# Editing a nanobody against a bacterial HepT-like domain-containing protein

Target sequence: MLWSAGTRGYFMNKQTILEQVRWELGCLERLEYLARELYAVPEAARRPWDAAAAAKYISDMFRGLENLCKRKSRYLSEPFPEGPDSHAQILKDFLGPEGPGHTLDPEIVHRLRLYKGFRHRFIHGYGFELDWEVVEEPLRLLPETIDALRVTWNLWLDSLP

Starting nanobody (VHH) sequence: QVKLEESGGGLVQAGGSLRLSCAASGRTSNIYAMGWFRQTPGKERELVAAIALRTGYTHYADSVKGRFTISRDNAKSTVYLQMNSLKPEDTAVYYCAARQSGGSSSYWGPGTQVTVSS

Predicted structure:
């Protein structure tokens, strides 16, 4: 048995969680900008690897959400899902009645579930197997989805005592 | 530096409508979202509605969904709250708020009173 951080709680103070959440939201803001720029590229100028870039942005959005959920769990001293199916449980907890996302519109909820599945597809597939038609709509919807997350997480920060 | 100024509050009968306006001035280019909060005496401020300025994404409190509509006029740096089917429970001071990109800062207006008589 090792003496470790697990035997003394590592509670984040409020200033630390504010900084960490705002940093992650800043990363999502940059990702939103990149998604809009990529989607605006005319079809005639589209490069063979643009579908892979779109898929990367979608995957990075979902990773950003999971990072936010992890920081929340650490701040509240709550267990955080680990292991092979943790992605599904993290999203379920985020959208659940106690999660920051419980008030999200059903359309945003639907998109988040699709994006989770899209991330799994990248882990197991080659980037050159992606056609623009597969990523076009998820990419088009990504900026609004990111804005929904930014609003949601800022409201969660406002709720902290 | 951003300054927010609300207008459009007042007294209205239940079932009536009001439209609030919030004009932003100063360095508005880095504001990513604006919204409305309300407060009744003895209670904490609660969110009413928010709008993301670039994408137009809107968020509403459950208590106002279907009755209130938030919108933006990009040319005037102004957001509006159209309040329909007003109830006495909607009586509060309504505050406009703005949030900056990448920052921690929120800006608040001075507030406008809305009173809904039964």
């Amino acid at each position: 048995m090792l003496w470790s951080a697990g035997t003394r709680g590592y509670f984040m103070n409020k200033q630390t969680i504010l900084e960490q959440v705002r940093w992650e939201l800043g990363c999502l803001e940059r990702l939103e900008y990149l998604a809009r720029e990529l989607y605006a590229v005319p079809e005639a100028a589209r490069r063979p690897w643009d579908a892979a870039a779109a898929a990367k942005y979608i995957s990075d959005m979902f990773r950003g959400l999971e990072n936010l959920c992890k920081r929340k769990s650490r701040y509240l001293s709550e267990p955080f899902p680990e292991g092979p199916d943790s992605h599904a449980q993290i999203l379920k907890d985020f959208l659940g009645p106690e999660g920051p996302g419980h008030t999200l519109d059903p359309e945003i909820v639907h998109r988040l579930r699709l994006y989770k599945g899209f991330r799994h597809r990248f882990i197991h597939g080659y980037g050159f197997e992606l056609d623009w038609e597969v990523v076009e709509e998820p990419l088009r919807l990504l900026p609004e989805t990111i804005d929904a997350l930014r609003v949601t997480w800022n409201l969660w920060l406002d709720s902290l005592p | 530096q951003v300054k927010l100024e609300e207008s459009g509050g007042g007294l209205v009968q239940a079932g009536g409508s009001l439209r609030l306006s919030c004009a932003a001035s100063g360095r508005t280019s880095n504001i990513y979202a604006m919204g409305w909060f309300r407060q009744t005496p003895g209670k904490e401020r609660e969110l009413v509605a928010a709008i993301a300025l670039r994408t137009g994404y809107t968020h509403y409190a459950d208590s106002v969904k279907g009755r209130f509509t938030i919108s933006r006029d990009n040319a005037k740096s102004t957001v509006y709250l159209q309040m329909n089917s007003l109830k006495p429970e909607d009586t509060a001071v309504y505050y406009c708020a703005a949030r900056q990109s990448g920052g921690s800062s929120s800006y608040w207006g001075p507030g406008t009173q809305v009173t809904v008589s039964s």

The site on this HepT-like protein is mostly helical. The nanobody's CDR2 lies against target Arg36, Ile108 and the stretch from Pro143 to Val151, while CDR1 meets Arg150 and Asn154. CDR3 reaches target Arg22, Glu29, Asn154 and Asp158. Numbering runs sequentially along each chain, without an antibody scheme.

All structures and binding outcomes here come from computation rather than measurement. Each round edits the reference, the best design so far, and is compared with it.

## Round 1: Q100A

Q100A is expected to reduce affinity sharply, and the variant has no reliable modelled pose. Gln100 in CDR3 makes no lasting contact with the target, so contacts do not explain the loss. It may help shape its loop.

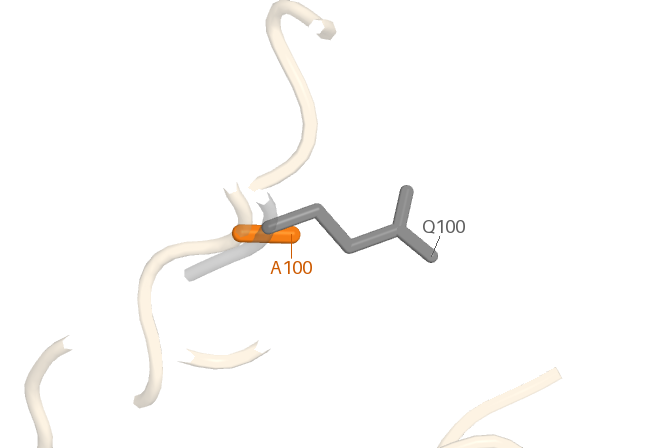
The Q100A edit, with the old side chain gray and the new one orange; target residues, blue in close-ups, are too distant to be drawn. Each close-up shows one of several predicted models, with close polar atoms joined by dashes; some don't hold up in repeat predictions, and the text doesn't count them.

## Round 2: Y57T

With Y57T, computed binding goes down steeply. In CDR2, Tyr57 rests against target Ile108, Glu144, Asp147, Ala148 and Val151. The threonine variant cannot be placed with confidence, plausibly because a short, branched side chain cannot cover the same surface as the ring.

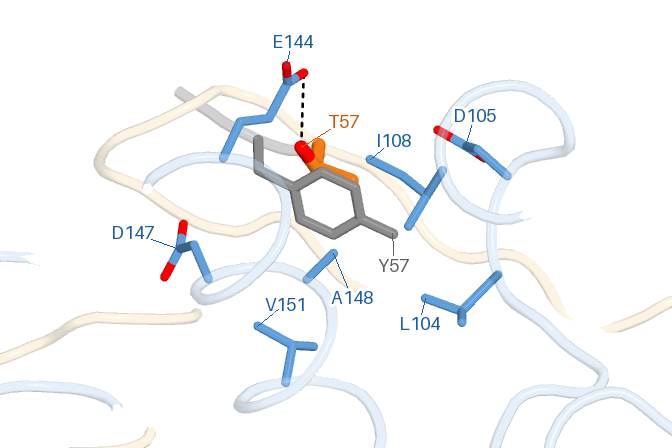
Y57T beside target Ile108, Glu144, Asp147, Ala148 and Val151.

## Round 3: Y32M + Y57R + G103T

Together, Y32M + Y57R + G103T are expected to reduce affinity greatly, leaving the pose uncertain. The edits remove Tyr57 and also CDR1's Tyr32, which leans on target Arg150 and hydrogen-bonds to Asn154. They also enlarge Gly103, which only grazes target Arg22. No single edit can be blamed.

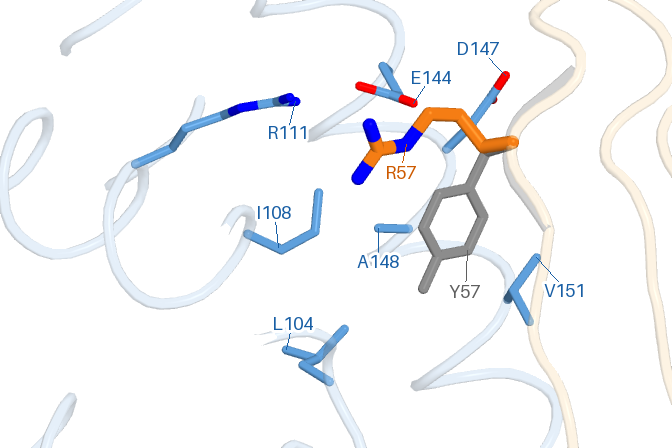
Y57R laid onto the reference pose, near target Ile108, Arg111, Glu144 and Asp147.

## Round 4: G102A

G102A sends computed binding far down, and no dependable pose emerges. Gly102 in CDR3 hydrogen-bonds to target Glu29 through its backbone. Alanine has the same backbone atoms, so its methyl group may crowd the site or disfavor a bend that glycine allows.

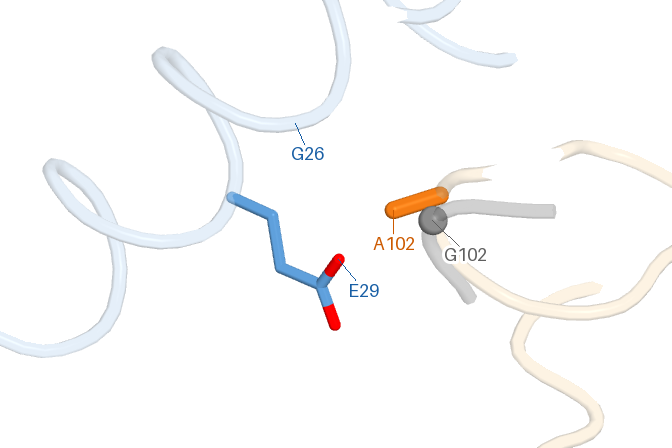
G102A with target Gly26 and Glu29.

## Round 5: S106Y

S106Y is expected to enhance affinity. Ser106 in CDR3 has no stable target contact, whereas tyrosine packs against target Asp158 and hydrogen-bonds to it. The added reach and hydroxyl-tipped ring probably account for the gain. Elsewhere, the nanobody's His59 settles against target Leu155, and its Arg54 comes near the like-charged Arg150. This variant becomes the reference.

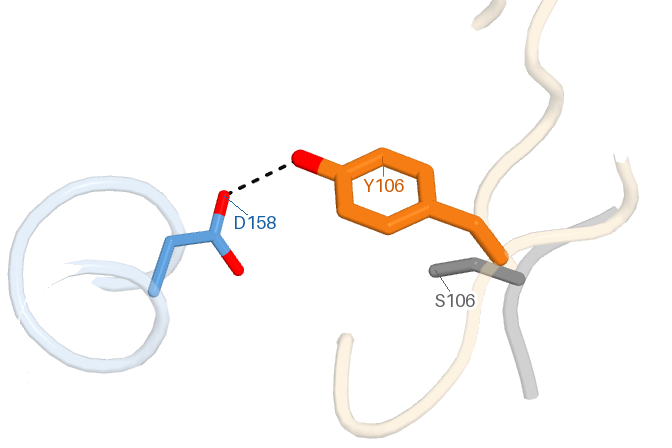
S106Y with target Asp158.

## Round 6: R99H + G103S + Y106S

Computed binding goes down heavily with R99H + G103S + Y106S. In CDR3, His99 still touches target Asn154, but it loses arginine's hydrogen bond there and trades the Asp158 salt bridge for a hydrogen bond. Ser106 hydrogen-bonds to target Arg22 and Asp158 but lacks the ring's packing, and Ser103 merely brushes Arg22. The new polar contacts apparently do not repay these losses.

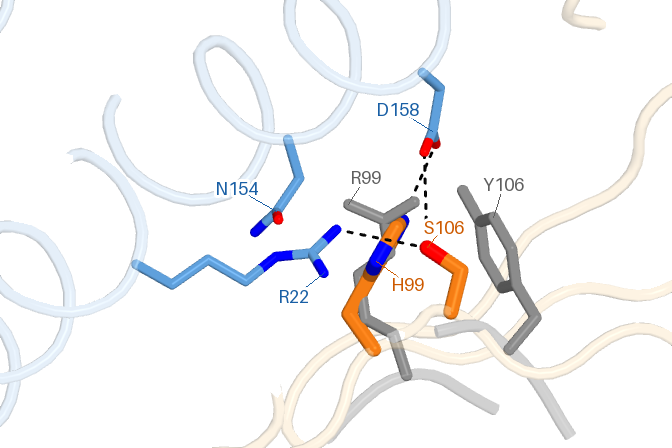
R99H and Y106S with target Arg22, Asn154 and Asp158.

## Round 7: R54S

On its own, R54S is expected to reduce affinity. Arg54 in CDR2 sits close to positively charged target Arg150, but in the reference it also forms a salt bridge with Glu29 and packs against Arg36. Serine instead hydrogen-bonds to target Glu32, Arg36 and Asp147, while the nanobody's Tyr57 slips off Val151. In this setting, the exchange seems to cost more than relieving the repulsion saves.

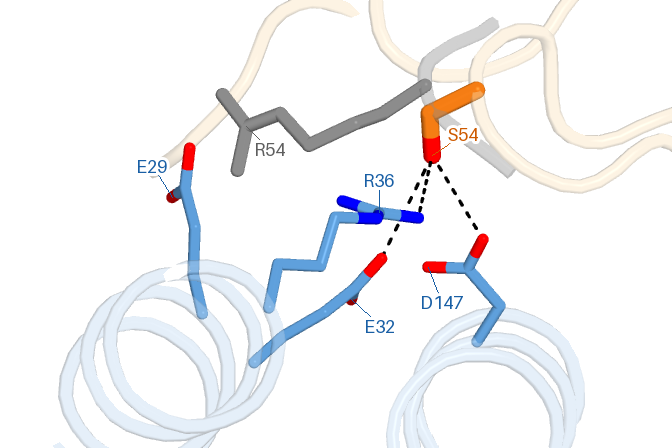
R54S among target Glu29, Glu32, Arg36 and Asp147.

## Round 8: Y57M

Y57M brings a large drop in computed binding and an unresolved pose. Methionine is hydrophobic and fairly long, yet it does not stand in for Tyr57. Alongside the threonine result, this suggests that the patch around target Ile108 and Ala148 favors a broad, rigid ring.

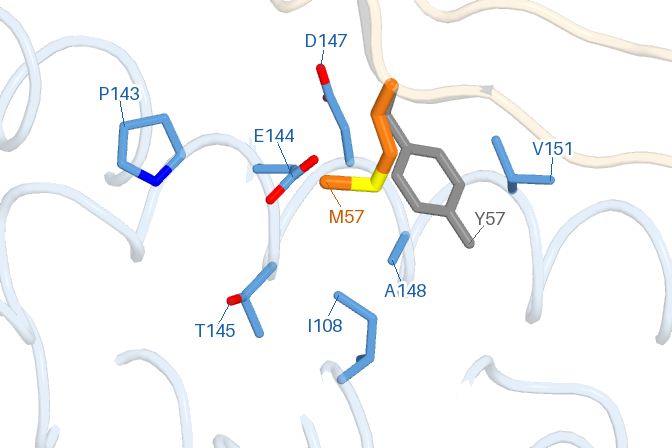
Y57M laid onto the reference pose, beside target Ile108, Glu144, Asp147, Ala148 and Val151.

## Round 9: Y32Q + R54Y + Y106N

The combination Y32Q + R54Y + Y106N is expected to reduce affinity severely, with no trustworthy pose. It removes the rings that meet target Arg150 and Asp158, along with the charge that pairs with Glu29. The amides can form hydrogen bonds but offer less packing surface. The individual effects cannot be separated.

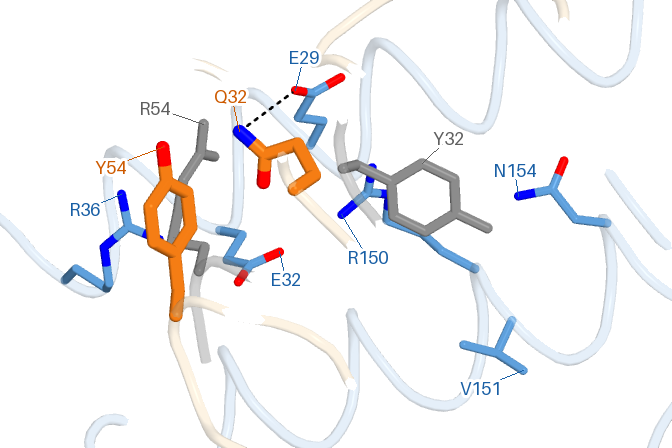
R54Y and Y32Q with target Glu29, Glu32, Arg36, Arg150, Val151 and Asn154.

## Round 10: R54S + R99F + S105L

Computed binding goes up strongly with R54S + R99F + S105L. Ser54 replaces arginine's contacts with hydrogen bonds to target Glu32 and Asp147. Phe99 gives up the Asp158 salt bridge and lies against target Asn154 and Leu155. Where Ser105 had no persistent contact, Leu105 nestles among target Leu18, Arg22, Leu157 and Asp158.

The backbones of the nanobody's Ser101 and Gly102 now hydrogen-bond to target Arg22, although Tyr106 loses its hydrogen bond to Asp158. Since R54S alone was unfavorable, the gain probably comes from the new hydrophobic packing or from the edits acting together. All three enter the reference.

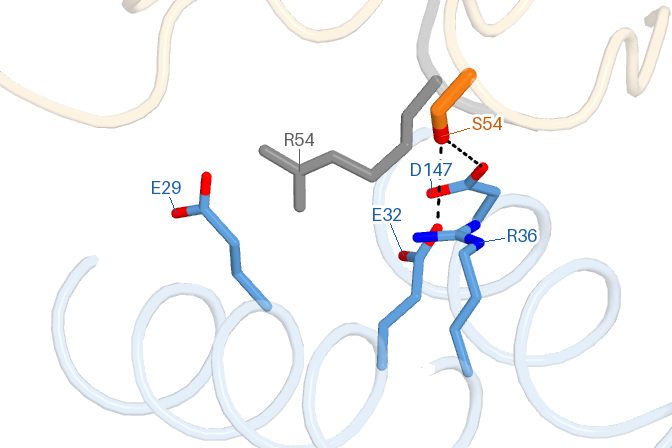
R54S with target Glu29, Glu32, Arg36 and Asp147.

## Round 11: S104E + L105F + Y106L

S104E + L105F + Y106L is expected to reduce affinity considerably. Like serine, Glu104 only skims target Arg22, despite their opposite charges. Phe105 keeps much of leucine's packing but shifts from target Asp158 to Asn154. Leu106 still touches Asp158 but cannot make tyrosine's hydrogen bond to Asn154. The nanobody's Ser101 and Gly102 also release Arg22, suggesting that the loop is displaced.

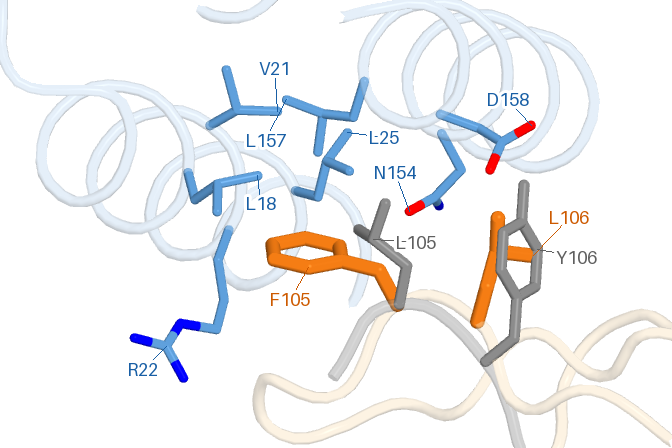
L105F and Y106L near target Leu18, Arg22, Asn154, Leu157 and Asp158.

## Round 12: Y57G + G102R + L105Y

Under Y57G + G102R + L105Y, computed binding falls a long way and the pose becomes doubtful. Gly57 leaves no side chain to cover target Ile108 and Ala148. Arg102 adds bulk and positive charge where glycine bonded to target Arg22, and Tyr105 puts a larger, more polar group in leucine's place. Any of these could contribute.

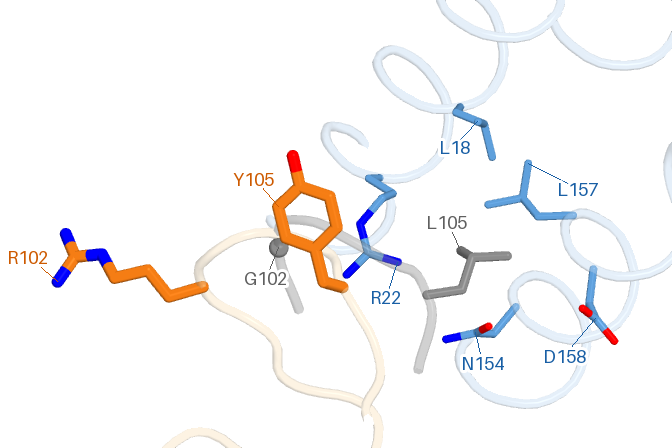
L105Y and G102R laid onto the reference pose, near target Leu18, Arg22, Leu157 and Asp158.

## Round 13: Q100L

A large reduction in affinity is expected from Q100L. The backbone of Gln100 now hydrogen-bonds to target Arg22, whereas Leu100 holds no stable contact. The nanobody's Ser101 and Gly103 lose their backbone bonds to Arg22 too, and Leu105 leaves target Leu157. As with Q100A, the result would fit a role for glutamine in organizing CDR3.

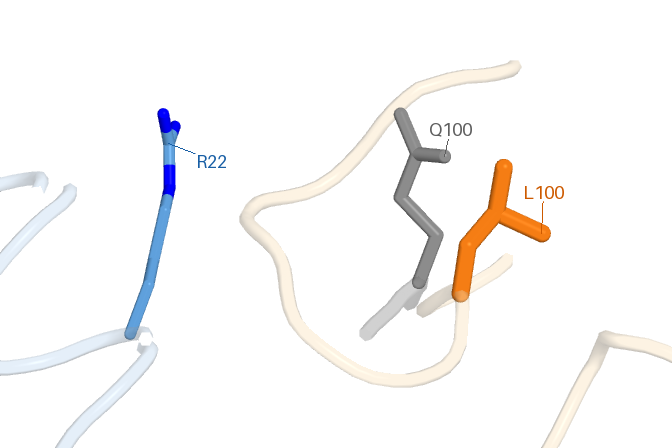
Q100L with target Arg22.

## Round 14: A33P

A33P drives computed binding sharply down and leaves no convincing pose. Ala33 in CDR1 makes only slight contact with target Val151, which explains little. Proline may distort the backbone next to the nanobody's Tyr32.

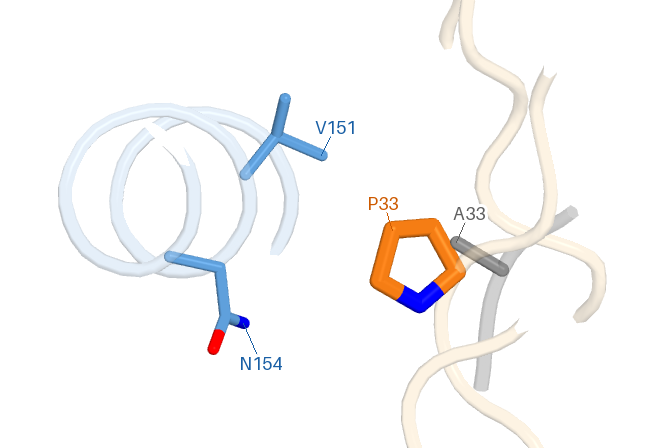
A33P with target Val151 and Asn154.

## Round 15: S104P

S104P is expected to enhance affinity. Ser104 hardly meets target Arg22, but Pro104 accepts a hydrogen bond from it through the backbone. The nanobody's Ser101 and Gly102 give up their bonds to Arg22, while Tyr106 regains its bond to Asp158. Proline may hold CDR3 in a shape that suits these contacts. The edit is kept.

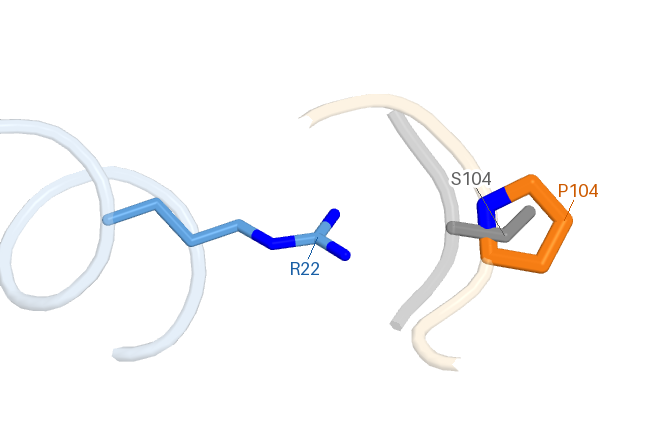
S104P with target Arg22.

## The resulting design

The best design carries R54S + R99F + S104P + S105L + S106Y. Its computed binding is far above that of the start, and its interface is predicted with confidence.

Final sequence: QVKLEESGGGLVQAGGSLRLSCAASGRTSNIYAMGWFRQTPGKERELVAAIALSTGYTHYADSVKGRFTISRDNAKSTVYLQMNSLKPEDTAVYYCAAFQSGGPLYYWGPGTQVTVSS

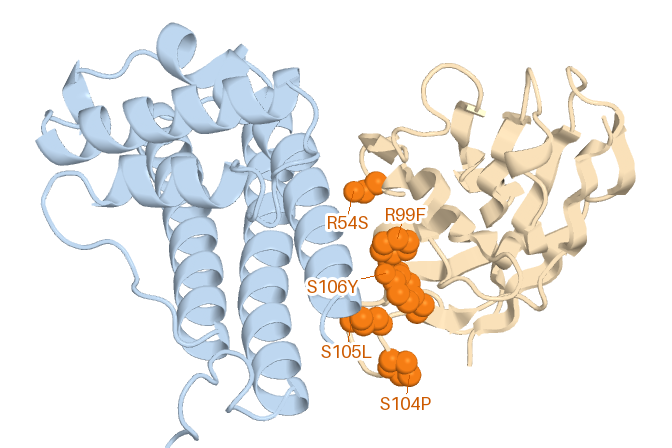
The whole final complex, with the target pale blue, the nanobody pale orange and the side chains that differ from the start as orange spheres.

## What the predictions favor

Along the target helix from Pro143 to Asp158, the predictions favor aromatic side chains. Tyr57 covers the patch around target Ile108 and Ala148, and no replacement tried there fares well. Tyr32 meets target Arg150 and Asn154, while Tyr106 combines packing with hydrogen bonds at Asp158 and Asn154. Thr55 packs and hydrogen-bonds at target Asp147, and framework Leu47 and Arg45 engage target Leu155 and Asp158, though none of these binder positions was varied.

Hydrophobic Phe99 and Leu105 suit the surface formed by target Leu18, Leu155 and Leu157. They are supported only as a set with the small, polar Ser54, which is unfavorable alone.

Target Arg22 is held by the CDR3 backbone at Gln100, Gly103 and Pro104, so loop shape appears to matter as much as side-chain chemistry. The predictions favor keeping glutamine at 100, glycine at 102 and proline at 104. They argue against proline at 33, against losing the interface tyrosines, and against assuming that a side chain with little target contact is free to change.